Nanobody edits against a bacterial cyclophilin-like domain

The surface covered by this nanobody was built from short strands and the loops beside them, on a bacterial cyclophilin-like domain-containing protein. It offered several aromatic side chains, a glutamate, a glycine-rich turn and a polar loop with exposed backbone. All structures here were computed, and every change in binding was a prediction rather than a measurement.

Target sequence: MIVTVNGHDLELELADNRSAQALVDLVGTEGLTLTMEDYGGFEKVGLLPQRLHADDEQITTGPGDVILYQGDKLAIYDGTNSWSFTRLGRITGVGEQELRQVLGPGDISATLRRSGTEG

Starting nanobody: QVQLVETGGGLVQPGGSLRLSCTASGFTLRGPITTWYRQAPGKQRELVAVIGGGDDRTNYTDSVRGRFTISRDNTKNMVYLQMNSLKPEDTAVYYCNVYHDDSWGQGTQVTVSS

Predicted structure:
Amino acid sequence: MIVTVNGHDLELELADNRSAQALVDLVGTEGLTLTMEDYGGFEKVGLLPQRLHADDEQITTGPGDVILYQGDKLAIYDGTNSWSFTRLGRITGVGEQELRQVLGPGDISATLRRSGTEG
Amino acid sequence: QVQLVETGGGLVQPGGSLRLSCTASGFTLRGPITTWYRQAPGKQRELVAVIGGGDDRTNYTDSVRGRFTISRDNTKNMVYLQMNSLKPEDTAVYYCNVYHDDSWGQGTQVTVSS
Repeated sequence: MIVTVNGHDLELELADNRSAQALVDLVGTEGLTLTMEDYGGFEKVGLLPQRLHADDEQITTGPGDVILYQGDKLAIYDGTNSWSFTRLGRITGVGEQELRQVLGPGDISATLRRSGTEG
Repeated sequence: QVQLVETGGGLVQPGGSLRLSCTASGFTLRGPITTWYRQAPGKQRELVAVIGGGDDRTNYTDSVRGRFTISRDNTKNMVYLQMNSLKPEDTAVYYCNVYHDDSWGQGTQVTVSS
């Protein structure tokens, strides 16, 4: 899956679980754009248009983790937090410093699309 | 369901210092992000400082950067806010909170007046 933020395409490697599959289904062939709020420089969080299946467990996040919070919020992490989350995947192919620069300060708009749509 | 208690507020002169403390009952502050907020009369509650869960990375709102320091002592299960070079505009009730929790303590009043 591709996540576009501030003009940069980031690869999201999805977890192998029902919740990640539900995200793929929600994104569809049309894509999904979310407004995401900055939380203290540690995460960007956005409300999904519908609730997804969640299997919450205690997770310690790191930069690049993508999680589902309370079934209806998607968060991209740029820091460490220990809380009850469902894992959706991990942003790959960039280092921590580059990810922080791409996400930047403040709120963002993120566009999710399936990575096979080029063909 | 998380109970947090803020202490250390008081009346100080401009340029003075205070150290606020945040303690939790029945809950550890080691893992989650912990945040100090403040609320002045008639204003919205605003983020002041944040400390990351376990990595001790910190961030601050611009108006306090360089003057305030957030820290955590895991052996005492405490988070602190050291406030230096206090100004009248820092007058507010100060609250600590953990990641998006809806439960708020009573806060601790900080008053900076000449």

Residues are numbered sequentially along each chain, without an antibody numbering scheme. At the start, the binder's CDR1 lay along the target's N81, S82 and W83, CDR2 met G40, G41, F42 and T80, and CDR3 reached Y39, E43 and nearby aromatics. Each variant carried one binder edit and was compared with the parent sequence, meaning the best design up to that point.

In the model, G31S in CDR1 appeared to leave the binder worse at binding the target. The glycine had formed a backbone-to-backbone hydrogen bond with the target's S82, and serine kept that bond without adding anything. The contacts did not explain the loss, although the loop may have needed a conformation that comes more easily to glycine.

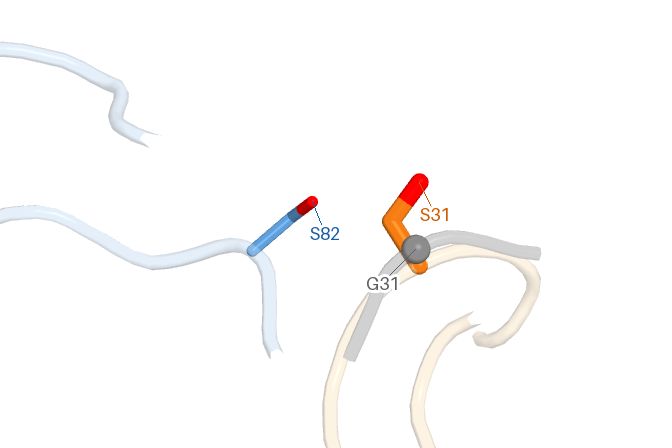
G31S beside the target's S82, with the old side chain in gray, the new one in orange and target residues in blue. Dashes in these pictures mark polar contacts in a single prediction; the description keeps to bonds found in a majority of the models.

For Y99W in CDR3, predicted binding went down. The tyrosine had nestled among the target's Y39, E43, Y69, N81, W83 and F85, hydrogen bonding to E43 and Y77. Tryptophan touched only Y39, G40 and E43 and made neither bond, while the binder's I33 and T35 lost hold of the target's Y39. The larger ring probably could not occupy the same space.

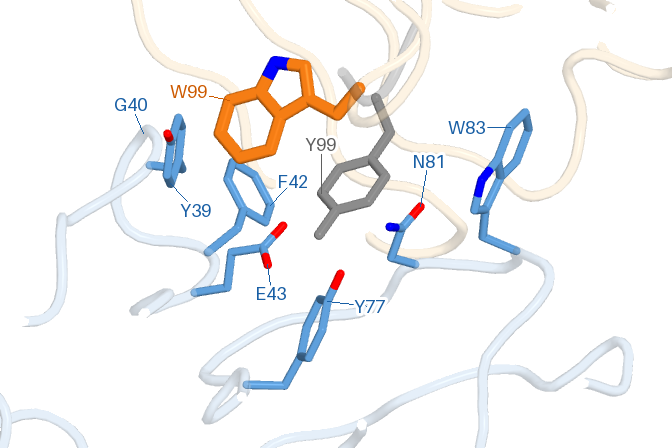
Y99W with the target's Y39, G40, F42, E43, Y77, N81 and W83.

The predicted effect of Y99R, judged against the parent sequence, was an improvement. Arginine gave up most of the tyrosine's aromatic contacts, but stayed against the target's Y39 and formed a salt bridge with E43. The binder's Y37 gained a hydrogen bond to Y39, L47 reached the same ring, and N59 settled against the target's G40. Meanwhile, the binder's I33 left Y39 and H100 lost its bond to E43. Pairing the glutamate's charge, together with this rearrangement, seemed to outweigh the lost packing. Y99R was carried forward.

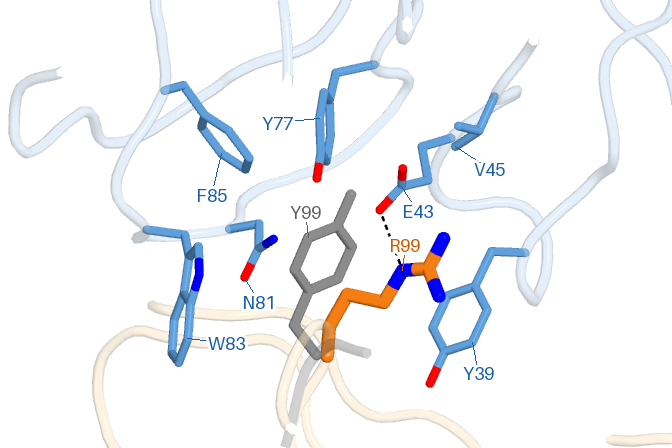
Y99R with the target's Y39, E43, V45, Y77, N81, W83 and F85.

The model suggested that R99K left affinity lower than before. Lysine still lay against the target's Y39 but made no salt bridge with E43. The binder's L47 and N59 drew away from the target's Y39 and G40, respectively, while its V2 reached W83. Positive charge alone was apparently insufficient, perhaps because the bridge needed arginine's longer reach and flat guanidinium group.

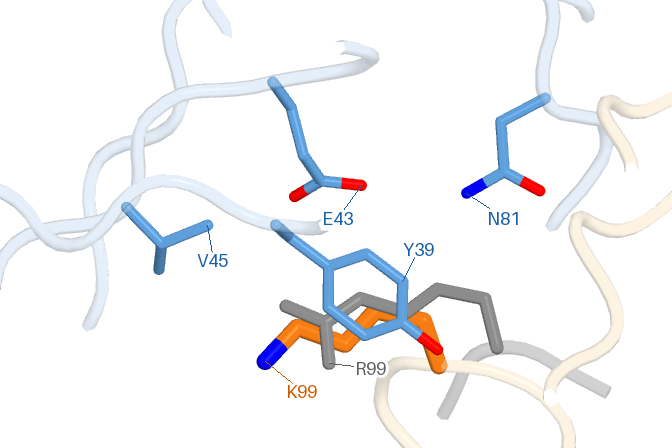
R99K with the target's Y39, E43, V45 and N81.

D101T in CDR3 appeared to make the modelled nanobody a better binder. The aspartate had no stable contact with the target, whereas threonine rested on the target's W83, and the binder's neighbouring H100 gained a hydrogen bond to N81. A small, uncharged side chain with a methyl group plausibly suited the indole ring better than a carboxylate did. D101T joined Y99R in the parent sequence.

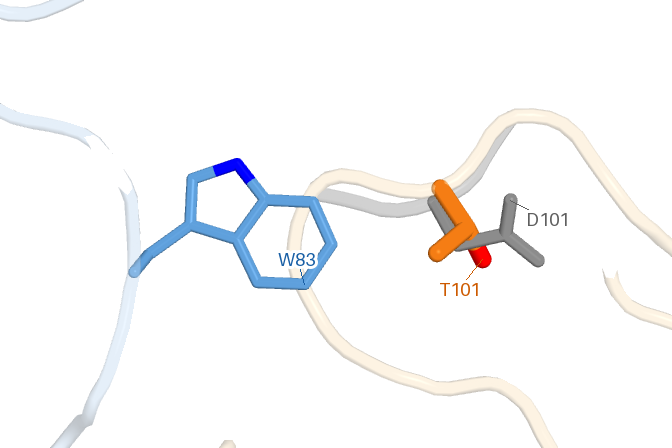
D101T beside the target's W83.

With I33Q in CDR1, predicted binding fell sharply. Glutamine retained the isoleucine's contacts with the target's F42 and N81, including the backbone hydrogen bond to N81. The binder even gained contacts, with V50 touching the target's G40 and R57 forming a salt bridge with D78. These changes did not account for the drop, but a polar amide may have been a poor substitute for isoleucine's hydrocarbon shape beside F42.

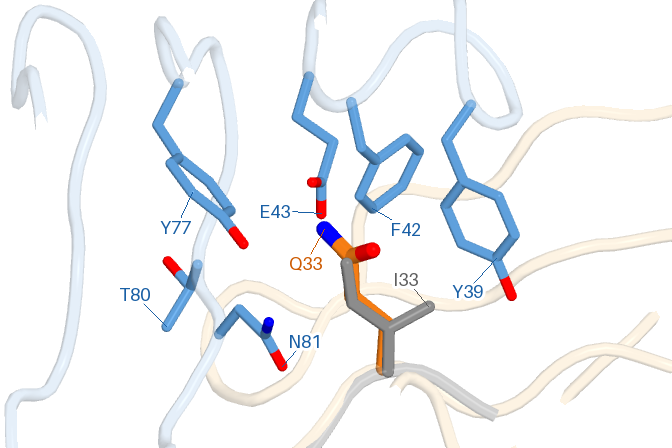
I33Q with the target's Y39, F42, E43, Y77, T80 and N81.

Against the parent sequence, the computed effect of R99F was a large reduction in binding. Phenylalanine recovered the original tyrosine's broad contact with the target's Y39, E43, Y69, N81, W83 and F85, but could offer E43 neither a hydrogen bond nor a salt bridge. The binder's I33, V50 and V98 gained nonpolar contacts, while its Y37 lost the bond to the target's Y39, and R57 and N59 lost some packing. Covering the glutamate without a polar partner was a likely cost.

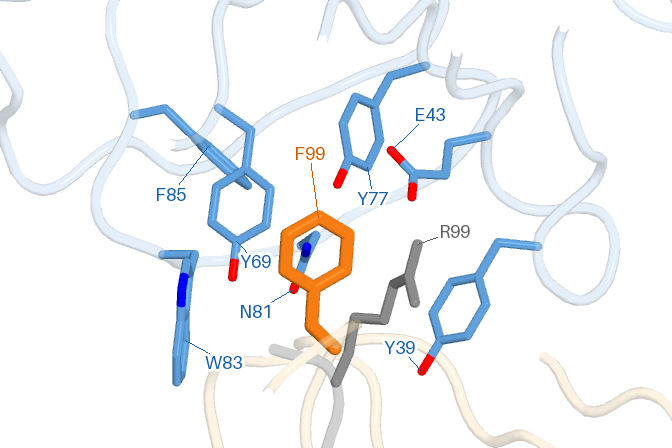
R99F with the target's Y39, E43, Y69, Y77, N81, W83 and F85.

The model put affinity lower after G31T. Like serine earlier, threonine preserved the glycine's backbone hydrogen bond with the target's S82 and made no new contact. Again the contacts gave no reason, but both results fitted a loop position that preferred to have no side chain.

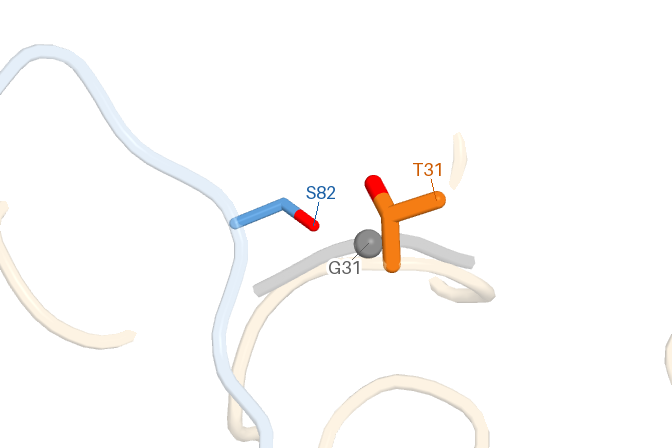
G31T beside the target's S82.

R99I appeared to leave the binder much worse at binding in the model. Where arginine had engaged the target's Y39 and E43, isoleucine only grazed N81. The binder's T35 and Y37 lost their hydrogen bonds to the target's Y39, and D55 lost its bond to T80. New nonpolar contacts from the binder's V2, V50 and V98 did not compensate. The short, branched side chain seemed unable to anchor this part of the interface.

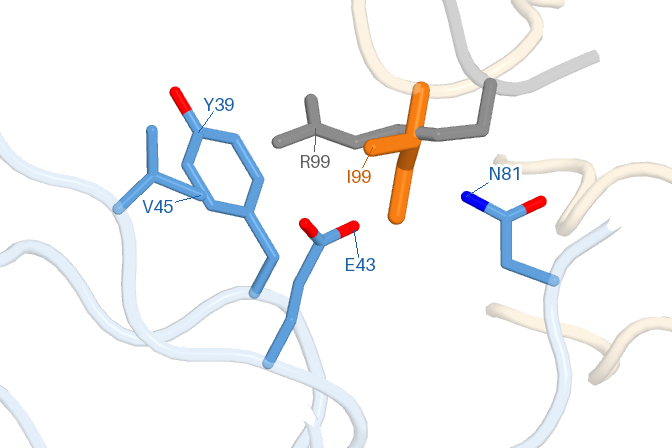
R99I with the target's Y39, E43, V45 and N81.

For I33H, the predicted direction of binding was steeply downward. Isoleucine had sat against the target's F42 and N81, but with histidine the model found no reliable placement for the binder, so no new contacts could be described. A rigid, polar ring may have fitted badly in the space that isoleucine filled.

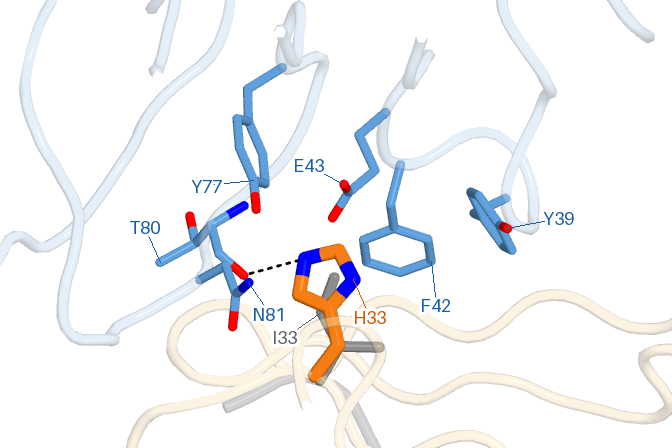
I33H with the target's Y39, F42, E43, Y77, T80 and N81.

N59L in CDR2 reduced predicted binding relative to the parent sequence. Asparagine had touched the target's G40 and hydrogen bonded to its backbone. Leucine, which has no side-chain donor, lay against G41 and F42 instead. The binder's D56 also met the target's F42 and took over hydrogen bonding to T80 from D55. The exposed backbone of the glycine turn probably favored a polar partner over extra hydrophobic contact.

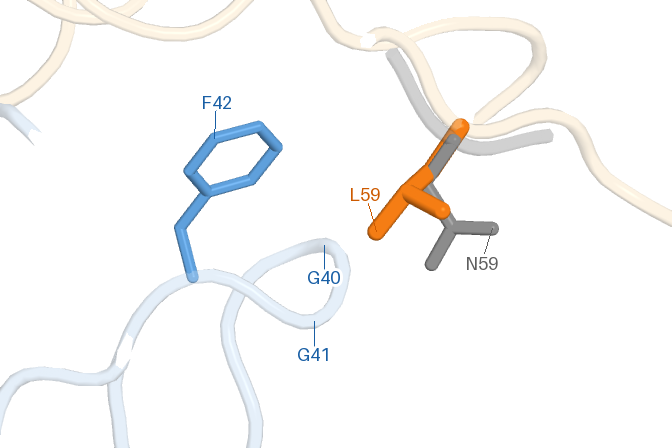
N59L with the target's G40, G41 and F42.

The model suggested that N59H left affinity far lower than before. Histidine stayed against the target's G40 but did not reproduce the asparagine's hydrogen bond. The binder's H100 gained bonds to the target's Y69 and Y77, and its R57 moved off R100. Both replacements at position 59 had lost the bond to G40, which suggested that the amide's precise geometry mattered more than polarity alone.

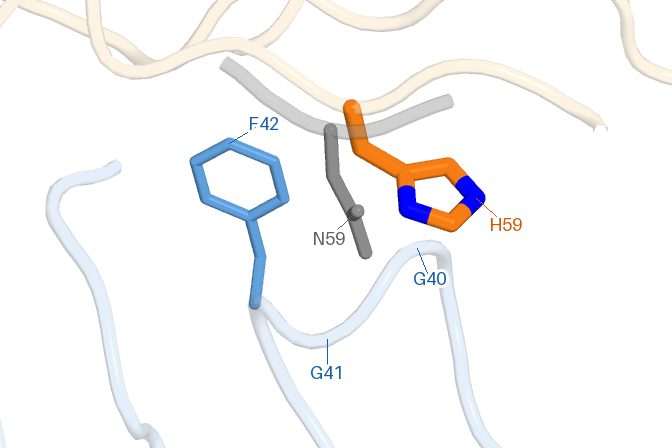
N59H with the target's G40, G41 and F42.

In the model, T35N in CDR1 appeared to weaken binding. Threonine and asparagine each hydrogen bonded to the target's Y39, so the contacts left the result unexplained. Threonine's compact, branched shape may have supported the binder's own strand better.

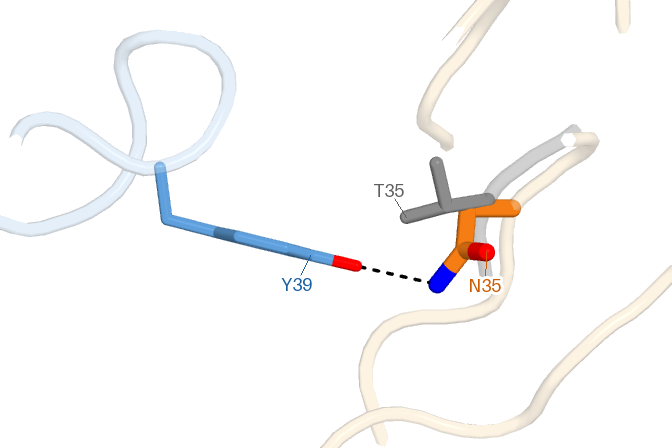
T35N beside the target's Y39.

Predicted binding went sharply down with I33V. Valine kept the contacts with the target's F42 and N81, including the backbone bond, and also touched Y39. The binder's V50 gained contact with the target's G40 and H100 bonded to Y69, while its R57 and N59 lost packing against R100 and G40. Valine is just one carbon smaller than isoleucine, so this result, alongside glutamine and histidine, suggested a need for exact shape as well as hydrophobicity.

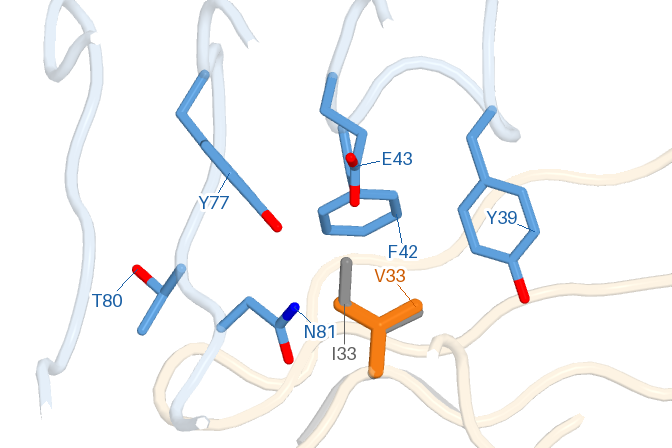
I33V with the target's Y39, F42, E43, Y77, T80 and N81.

The computed effect of G53S in CDR2 was a reduction in binding. Serine kept the glycine's backbone-to-backbone hydrogen bond with the target's T80, added contact with T80 and N81, and hydrogen bonded to S82. However, the binder's T101 left the target's W83 and its R57 left R100. Making room for even a small side chain may have shifted the binder at a cost greater than the local gain.

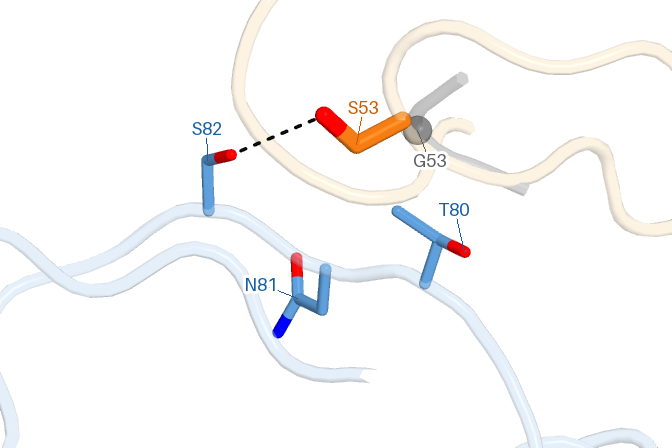
G53S with the target's T80, N81 and S82.

The model indicated much lower affinity after G53P. Proline, which lacks a backbone NH, touched the target's T80 without the glycine's hydrogen bond. The binder's D55 also lost its bond to T80, and T101 and R57 lost the same contacts as with serine, although H100 gained bonds to the target's Y69 and Y77. Close backbone pairing here seemed to depend on glycine's small size and flexibility.

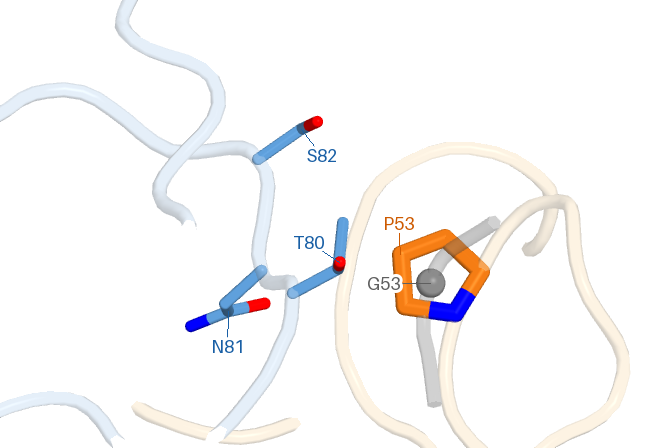
G53P with the target's T80, N81 and S82.

F27I in CDR1 appeared to leave the modelled binder better at binding the target. Both side chains rested on the target's W83, and the only other change was that the binder's R57 no longer pressed against the target's like-charged R100. That separation had also occurred in variants that fared worse, so the contacts did not settle the cause. Isoleucine may simply have fitted the indole more comfortably. F27I was carried forward.

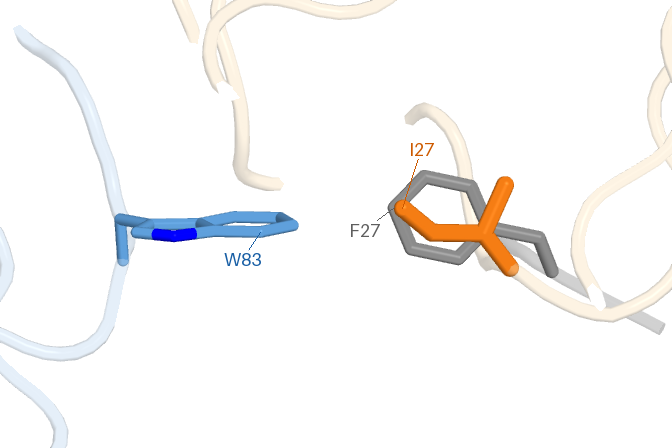
F27I beside the target's W83.

The best design overall combined F27I, Y99R and D101T. It was predicted to bind far better than the starting nanobody, and its interface was modelled with confidence.

Final nanobody: QVQLVETGGGLVQPGGSLRLSCTASGITLRGPITTWYRQAPGKQRELVAVIGGGDDRTNYTDSVRGRFTISRDNTKNMVYLQMNSLKPEDTAVYYCNVRHTDSWGQGTQVTVSS

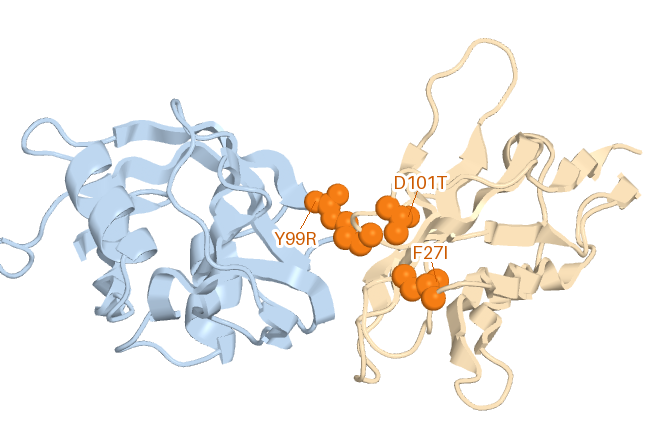
The whole final complex, with the target in pale blue, the binder in pale orange and side chains that differ from the start as orange spheres.

The predictions favored a binder that met the target's Y39 and E43 with arginine at position 99, supported by hydrogen bonds from its T35 and Y37 to Y39. Around the target's W83, they favored uncharged, branched side chains, namely isoleucine at binder position 27 and threonine at 101. The target's F42 and N81 were best served by isoleucine at 33, and the backbone of its G40 by asparagine at 59. Glycine was preferred at binder positions 31 and 53, where the backbone paired with the target's S82 and T80.

The predictions argued against adding side chains at those glycines, replacing the binder's I33 even with valine, exchanging its T35 for asparagine, or giving up the bond from its N59. Lysine and hydrophobic residues at 99 were also disfavored. Extra contacts often accompanied weaker predicted binding, so a close fit and well-placed polar partners were the better guides on this surface.